Mutating a nanobody against a Bacteroidota 3-hydroxyacyl-ACP dehydratase

The target was 3-hydroxyacyl-ACP dehydratase from Bacteroidota, an enzyme of fatty acid synthesis. The sequence used may represent one domain of the protein.

Target sequence: MLKFIPQRYPVVMIDTLIDCNEKETRTSLTIEPDNMFSENGIFTEAGLMENIAQTAASKVGYECMLLNKPVPPGFIGAVKNLQVFQFPKVGDTINTRISIENEVFGITLISGSVFLNGQEIASAEMKIVLNGTTL

The binder was a 118-residue nanobody (VHH), numbered sequentially along its chain rather than by an antibody scheme.

Starting sequence: QVQLVESGGGLVQAGGSLRLSCVVSGSTISKYVMGWYRQAPGKQRELVAAIIASGSTHYVDSVKGRFTISKDNAKKTVYLQMNSLKPEDTADYFCNLLILVYYGLSVWGQGTQVTVSS

Predicted starting complex, target first:
Amino acid sequence: MLKFIPQRYPVVMIDTLIDCNEKETRTSLTIEPDNMFSENGIFTEAGLMENIAQTAASKVGYECMLLNKPVPPGFIGAVKNLQVFQFPKVGDTINTRISIENEVFGITLISGSVFLNGQEIASAEMKIVLNGTTL
Amino acid sequence: QVQLVESGGGLVQAGGSLRLSCVVSGSTISKYVMGWYRQAPGKQRELVAAIIASGSTHYVDSVKGRFTISKDNAKKTVYLQMNSLKPEDTADYFCNLLILVYYGLSVWGQGTQVTVSS
Repeated sequence: MLKFIPQRYPVVMIDTLIDCNEKETRTSLTIEPDNMFSENGIFTEAGLMENIAQTAASKVGYECMLLNKPVPPGFIGAVKNLQVFQFPKVGDTINTRISIENEVFGITLISGSVFLNGQEIASAEMKIVLNGTTL
Repeated sequence: QVQLVESGGGLVQAGGSLRLSCVVSGSTISKYVMGWYRQAPGKQRELVAAIIASGSTHYVDSVKGRFTISKDNAKKTVYLQMNSLKPEDTADYFCNLLILVYYGLSVWGQGTQVTVSS
């Protein structure tokens, strides 16, 4: 666990950035008992949405590192068409994959899929706005 | 408390090789993005190489084919093998552990000096 994270950072919904390339970004998260998006041992729809959003943000952060640039403040994303086929439980490890579908006028369209034990359990679409561009 | 300690720097003639090591204490390294940066006098710090949890690597163009980043998760150690060294590789080299990728939050080592004589 990252004991040295400043108190002011938002709740973290990814553990590991597994890989990041032109085609996709993959993360993992083990759902801890005290996860704020878990209720009665079940990781909620809000948790899945946040996990997908932070996976997209991790792509941006990693690419900024590679380009020797600071991470831009304030990503605003809209998650659409979330479908949950199975809710993960506390103790589960989920794997999330995102890919870029299109870029138009500073708006990036991405698709996301969440996997548990090799099976897709959720999917969504997301719009990311960079550099303060309004959706 | 996470600490990063670099070693392996020194003076070497152009065309020579060095292997840098970065030992991490207070954390595992397997799940983090690890990187080597360098800073020459009067220049900004720049990324040299990065390695991600999957083992995939990235290199700045000026070192591709000459430098290799690798890691040993059991030893909590990240390496930079530097071959075919040039005078322009002269810099302080820093190890970096990226804690929160999307915030750019990192832990840095103290650095190790590499000097390449012509």

The site on the target combined a strand running from Asp15 to Cys20, a helical face between Gln54 and Leu66, and nearby loops. Nothing was measured experimentally; all structures and binding effects were computational predictions. Each variant was made from, and compared with, the best design so far, called the parent sequence.

When it came to Ile52Leu in CDR2 with Leu105Glu in CDR3, predicted binding improved. Leu52 still packed against the target's Leu17, Asp19 and Tyr62, but touched Cys20 in place of Ile18. Glu105 kept the contact with target Tyr9 and added a hydrogen bond to it. Either change could have helped, and both entered the parent sequence.

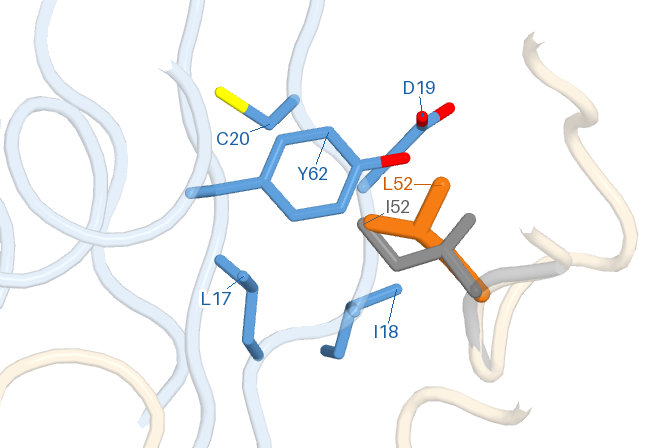
Ile52Leu beside target Leu17, Ile18, Asp19, Cys20 and Tyr62, with the old side chain gray, the new one orange and target residues blue. These views use one predicted model apiece and draw its polar contacts as dashes; the text goes by what most predictions agree on, which may be fewer bonds.

Ser54Asp, in CDR2, strongly disfavored binding in the model. Serine had hydrogen-bonded to the target's Ile18 backbone and to Asp19. Aspartate lost both bonds, keeping a separate backbone-to-backbone link with Ile18, and placed a negative charge near Asp19. A new salt bridge to target Arg26 apparently could not compensate.

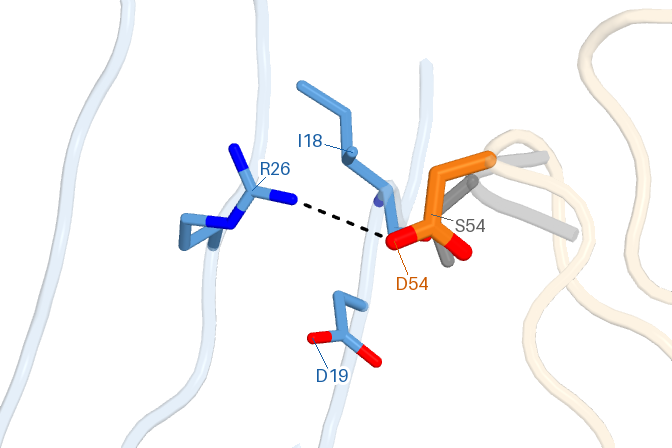
Ser54Asp with target Ile18, Asp19 and Arg26.

For Ser56Leu in CDR2 with Tyr102Phe in CDR3, the computed change in binding was negligible. Leu56 gave up the hydrogen bond to target Asp19 and only grazed the surface. Phe102 stayed on target Ala57 and exchanged Val71 for Val12, Ile14 and Gln54. The effects may have been small or may have cancelled, and neither mutation was kept.

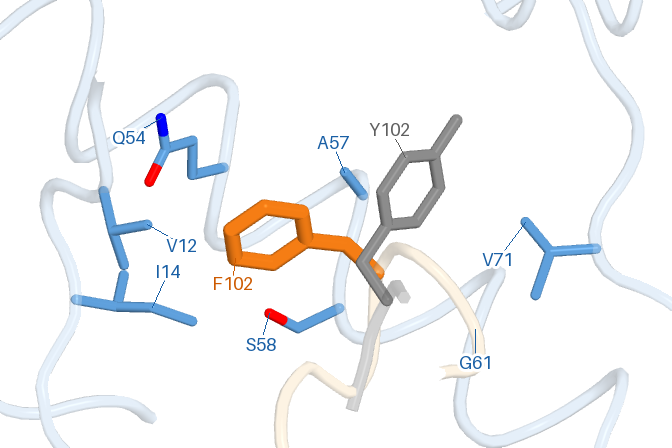
Tyr102Phe among target Val12, Ile14, Gln54, Ala57 and Val71.

Predicted affinity for the Ser56Asn variant stayed about the same. Asparagine, another hydrogen-bond donor, preserved the bond to target Asp19 and added some packing against it, to no evident advantage. The parent sequence kept serine.

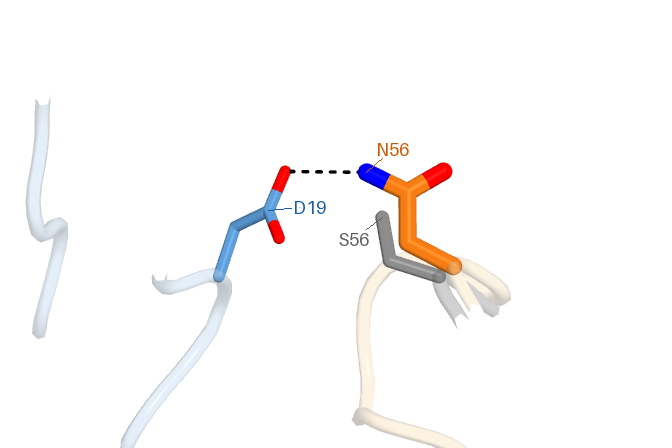
Ser56Asn next to target Asp19.

With Lys31Leu in CDR1 and Val101His in CDR3, predicted binding became much worse. Lys31 had rested on target Thr16, and Val101 against Leu17, Gly61 and Tyr62. The variant could not be placed reliably on the target. A larger, polar ring may have fitted poorly in valine's snug spot, although the loss of lysine could also have mattered.

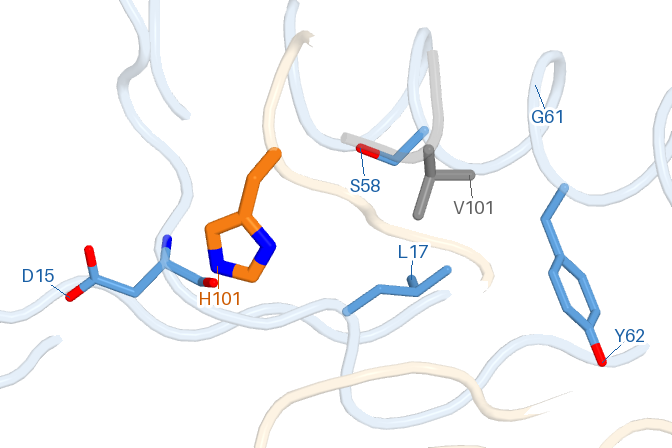
Val101His, laid onto the earlier design's pose, near target Leu17, Gly61 and Tyr62.

Leu52Ala together with Tyr103Leu in CDR3 weighed heavily against modelled binding. Alanine made only faint contact where leucine had packed on the target's strand and Tyr62. Leu103 left target Tyr9 and merely brushed Val71. Both smaller side chains gave up packing, which probably explained the drop.

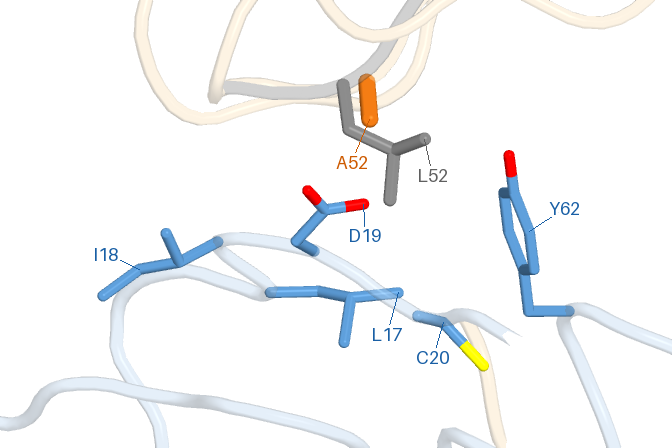
Leu52Ala with target Leu17, Asp19, Cys20 and Tyr62.

The predicted effect of Ser54Tyr was a large decrease in binding. Tyrosine still touched target Ile18 but made none of serine's hydrogen bonds, even the one between backbones. The binder's Ser56 also lost its bond to Asp19, suggesting that the bulky ring pushed CDR2 off the strand.

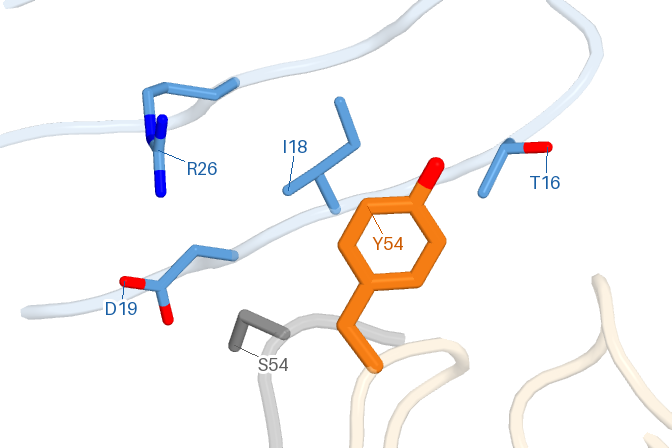
Ser54Tyr near target Thr16, Ile18, Asp19 and Arg26.

Computed affinity for the Leu52Lys and Ser54Val variant fell sharply. No dependable bound structure emerged, so the explanation rested on chemistry alone. Lysine brought a charge to a position that had packed on target Leu17 and Tyr62, and valine had no hydroxyl to offer Ile18 or Asp19.

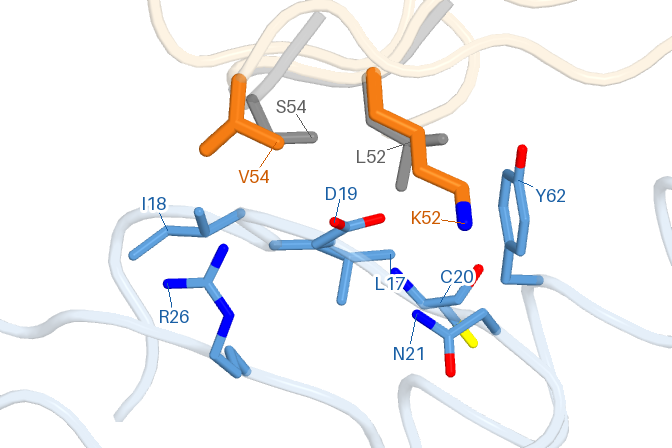
Leu52Lys and Ser54Val, laid onto the earlier design's pose, with target Leu17, Ile18, Asp19 and Tyr62.

As for Leu52Ser with Ser54Leu, binding was predicted to be far weaker, and the binding mode was again uncertain. The pair swapped two neighboring residues, leaving a small polar group at the packing position and a hydrophobic one at the hydrogen-bonding position. Their placement seemed to matter more than the loop's overall composition.

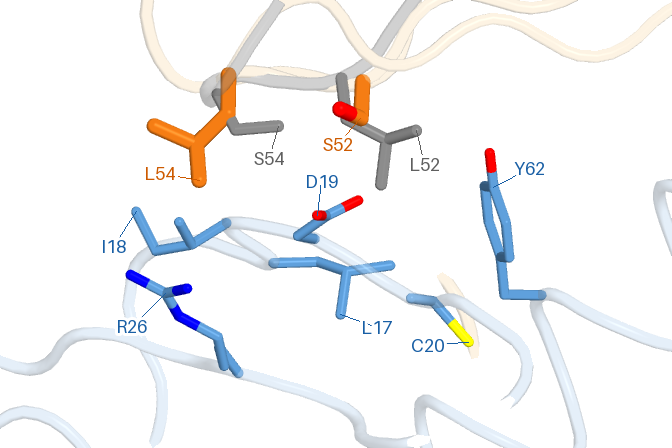
Ser54Leu and Leu52Ser beside target Leu17, Ile18, Asp19 and Tyr62.

Ser54Lys combined with Ser56Ala strongly disfavored predicted binding. Lysine might have been expected to pair with target Asp19, but it only packed on Ile18, while Ala56 hardly reached Asp19. All the hydrogen bonds from the two serines were gone, and an opposite charge was apparently no substitute.

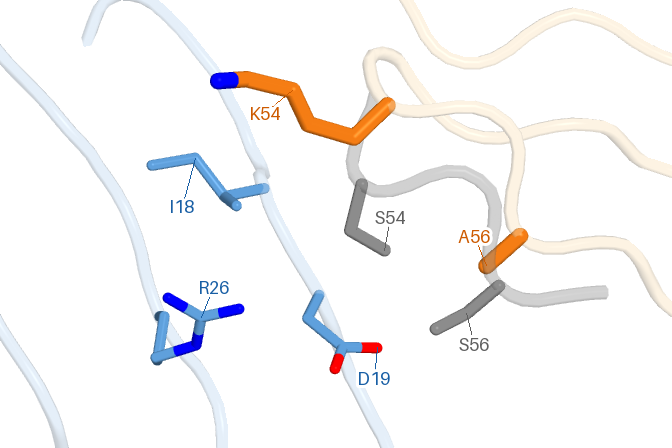
Ser54Lys and Ser56Ala with target Ile18, Asp19 and Arg26.

For Val33Leu in CDR1, there was essentially no change in computed binding. Leucine packed on target Tyr62 and Met65, just as valine had. This hydrophobic patch seemed to accept the extra carbon without rewarding it, and valine was retained.

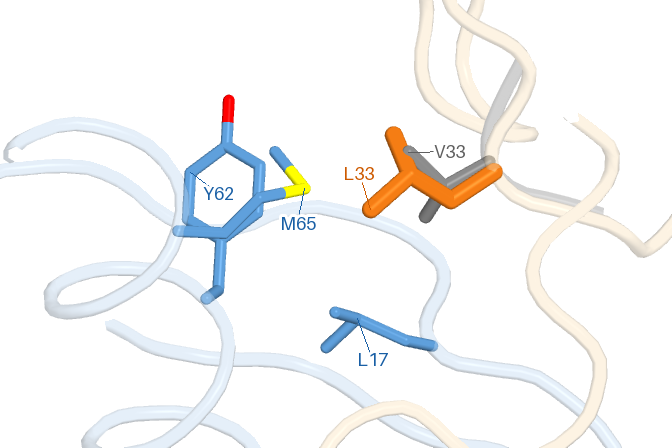
Val33Leu near target Leu17, Tyr62 and Met65.

Predicted affinity for the Lys31Ala and Val101Tyr variant dropped steeply, and its position on the target was unresolved. Alanine shortened the side chain that had lain on target Thr16, while tyrosine introduced a large ring beside Gly61 and Tyr62. Crowding at binder position 101 was plausible, as with histidine, but Lys31 had been replaced both times.

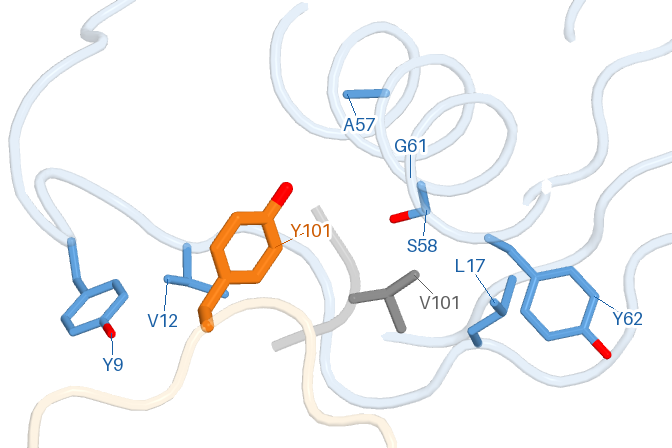
Val101Tyr, laid onto the earlier design's pose, among target Leu17, Ser58, Gly61 and Tyr62.

When it came to Leu52Phe, modelled binding got much worse. Phenylalanine touched the same target residues as leucine, so its own contacts did not explain the result. However, the binder's Val33 and Val101 both lost contact with target Tyr62, suggesting that the ring disturbed the packing around it.

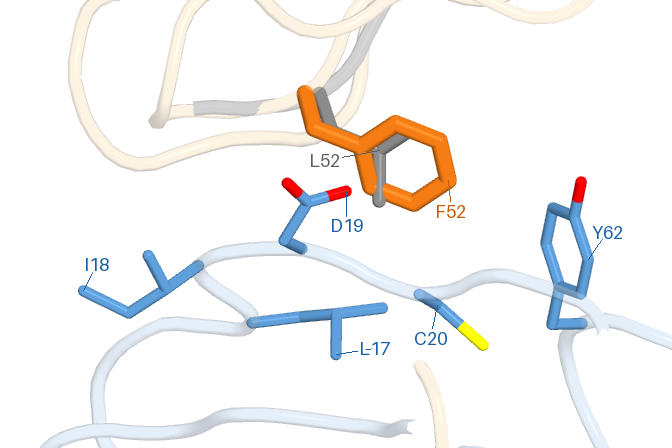
Leu52Phe with target Leu17, Asp19, Cys20 and Tyr62.

Ala53Leu in CDR2 with Tyr102Trp was strongly unfavorable for predicted binding. Ala53 had packed on target Ile18, and Tyr102 on Ala57 and Val71. The variant gave no trustworthy complex. Both mutations added bulk at the interface, and either could have prevented a close fit.

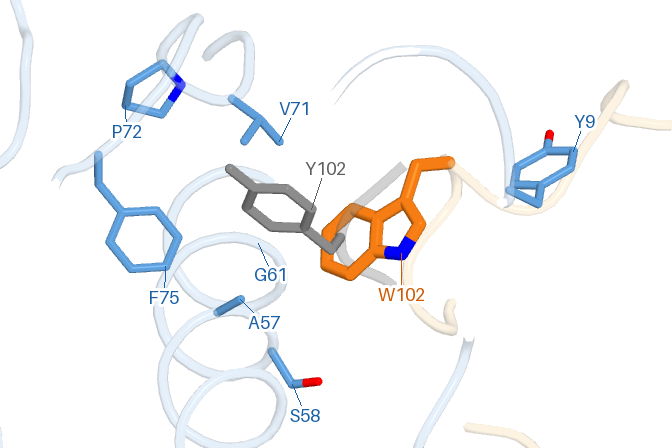
Tyr102Trp, laid onto the earlier design's pose, near target Tyr9, Ala57, Gly61 and Val71.

The computed effect of Tyr103Arg was an increase in binding. Tyrosine had simply packed on target Tyr9. Arginine hydrogen-bonded to the backbone of Tyr9, packed on target Arg8 and used its own backbone to bond with that residue. A long, flexible donor appeared to suit this loop despite the nearby positive charge. Arg103 joined the parent sequence.

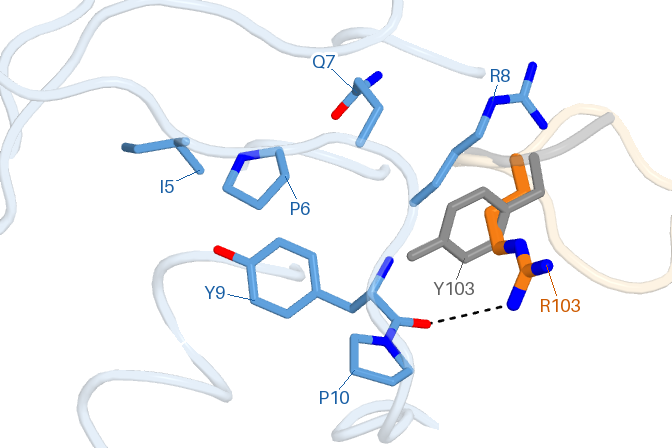
Tyr103Arg beside target Gln7, Arg8, Tyr9 and Pro10.

Predicted affinity for the Ala53Gly and Ser54Asp variant went down a long way. Gly53 traded packing on target Ile18 for a backbone hydrogen bond with Leu17. Asp54 again lost serine's side-chain bonds and sat close to the like-charged Asp19, now without the Arg26 salt bridge. Any flexibility from glycine did not appear to rescue it.

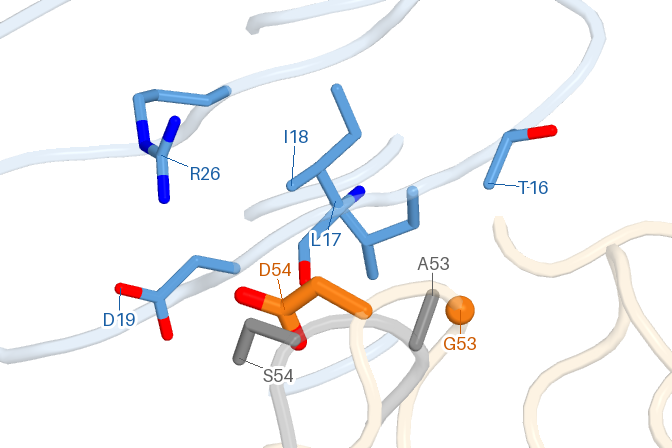
Ser54Asp and Ala53Gly with target Leu17, Ile18, Asp19 and Arg26.

With Met34Ala in CDR1 and Tyr102Leu, predicted binding got better. Met34 had made no stable target contact, and alanine only skimmed Met65. Leu102 gave up tyrosine's hydrogen bond to target Gln54 and its contacts with Gln7 and Val12, packing on Ile14, Gln54, Ala57 and Ser58. In the binder's framework, Tyr37 gained a hydrogen bond to the target's Met65 backbone and Arg45 gained a backbone bond to Asn68, although Arg103 lost its bond to Arg8. The nanobody may have settled differently against the helix. The mutations were not tested separately, and both were carried forward.

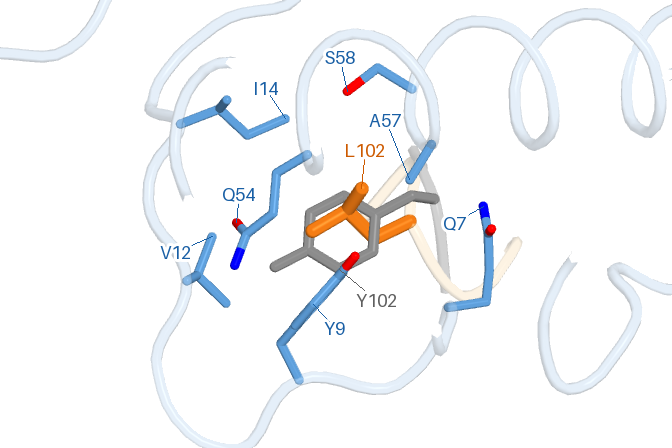
Tyr102Leu among target Ile14, Gln54, Ala57 and Ser58.

Leu102Tyr with Arg103Tyr, restoring both original tyrosines, disfavored binding in the model. Tyr102 kept target Gln54 and Ala57 but lost Ile14 and Ser58. Position 103 touched the target only lightly before and after, and the binder's Glu105 gained a salt bridge to target Arg8. Poorer packing at 102 was a plausible cause, though it was not isolated. The parent sequence stood.

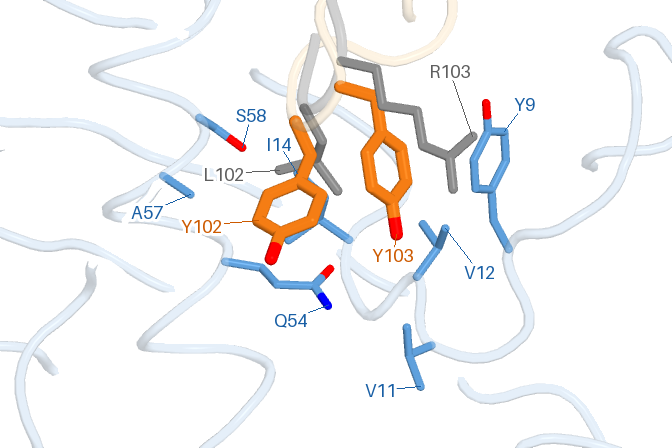
Leu102Tyr and Arg103Tyr near target Val12, Ile14, Gln54, Ala57 and Ser58.

The best design overall carried Met34Ala, Ile52Leu, Tyr102Leu, Tyr103Arg and Leu105Glu. It was predicted to bind far better than the starting nanobody, with a confidently modelled interface.

Final sequence: QVQLVESGGGLVQAGGSLRLSCVVSGSTISKYVAGWYRQAPGKQRELVAAILASGSTHYVDSVKGRFTISKDNAKKTVYLQMNSLKPEDTADYFCNLLILVLRGESVWGQGTQVTVSS

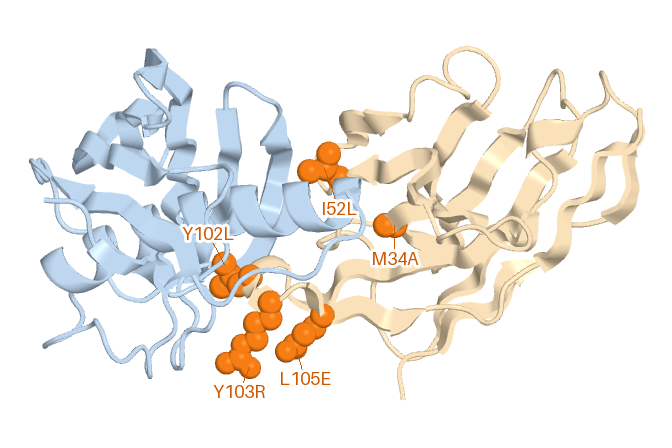
The final complex, with the target pale blue, the binder pale orange and side chains that differ from the start as orange spheres.

Taken together, the predictions favored a binder that hydrogen-bonded to the target's strand and set medium-sized aliphatic side chains against its helix. Binder position 54 called for serine, bonding to target Ile18 and Asp19, while 56 accepted serine or asparagine. Leucine at 52 bridged the strand and target Tyr62. Valine or leucine at 33, Val101 and Leu102 covered the helical face, with framework Tyr37, Arg45 and Leu47 engaging target Met65, Asn68 and Leu66. Arginine at 103 and glutamate at 105 were also part of the favored combination, though neither held a firm contact in the final model, and only arginine was tested alone.

The clearest things to avoid, by these predictions, were an acidic or bulky residue at 54 and phenylalanine at 52. Variants with small or charged residues at 52, rings at 101, or leucine at 53 plus tryptophan at 102 were also disfavored, but that evidence came only from paired mutations.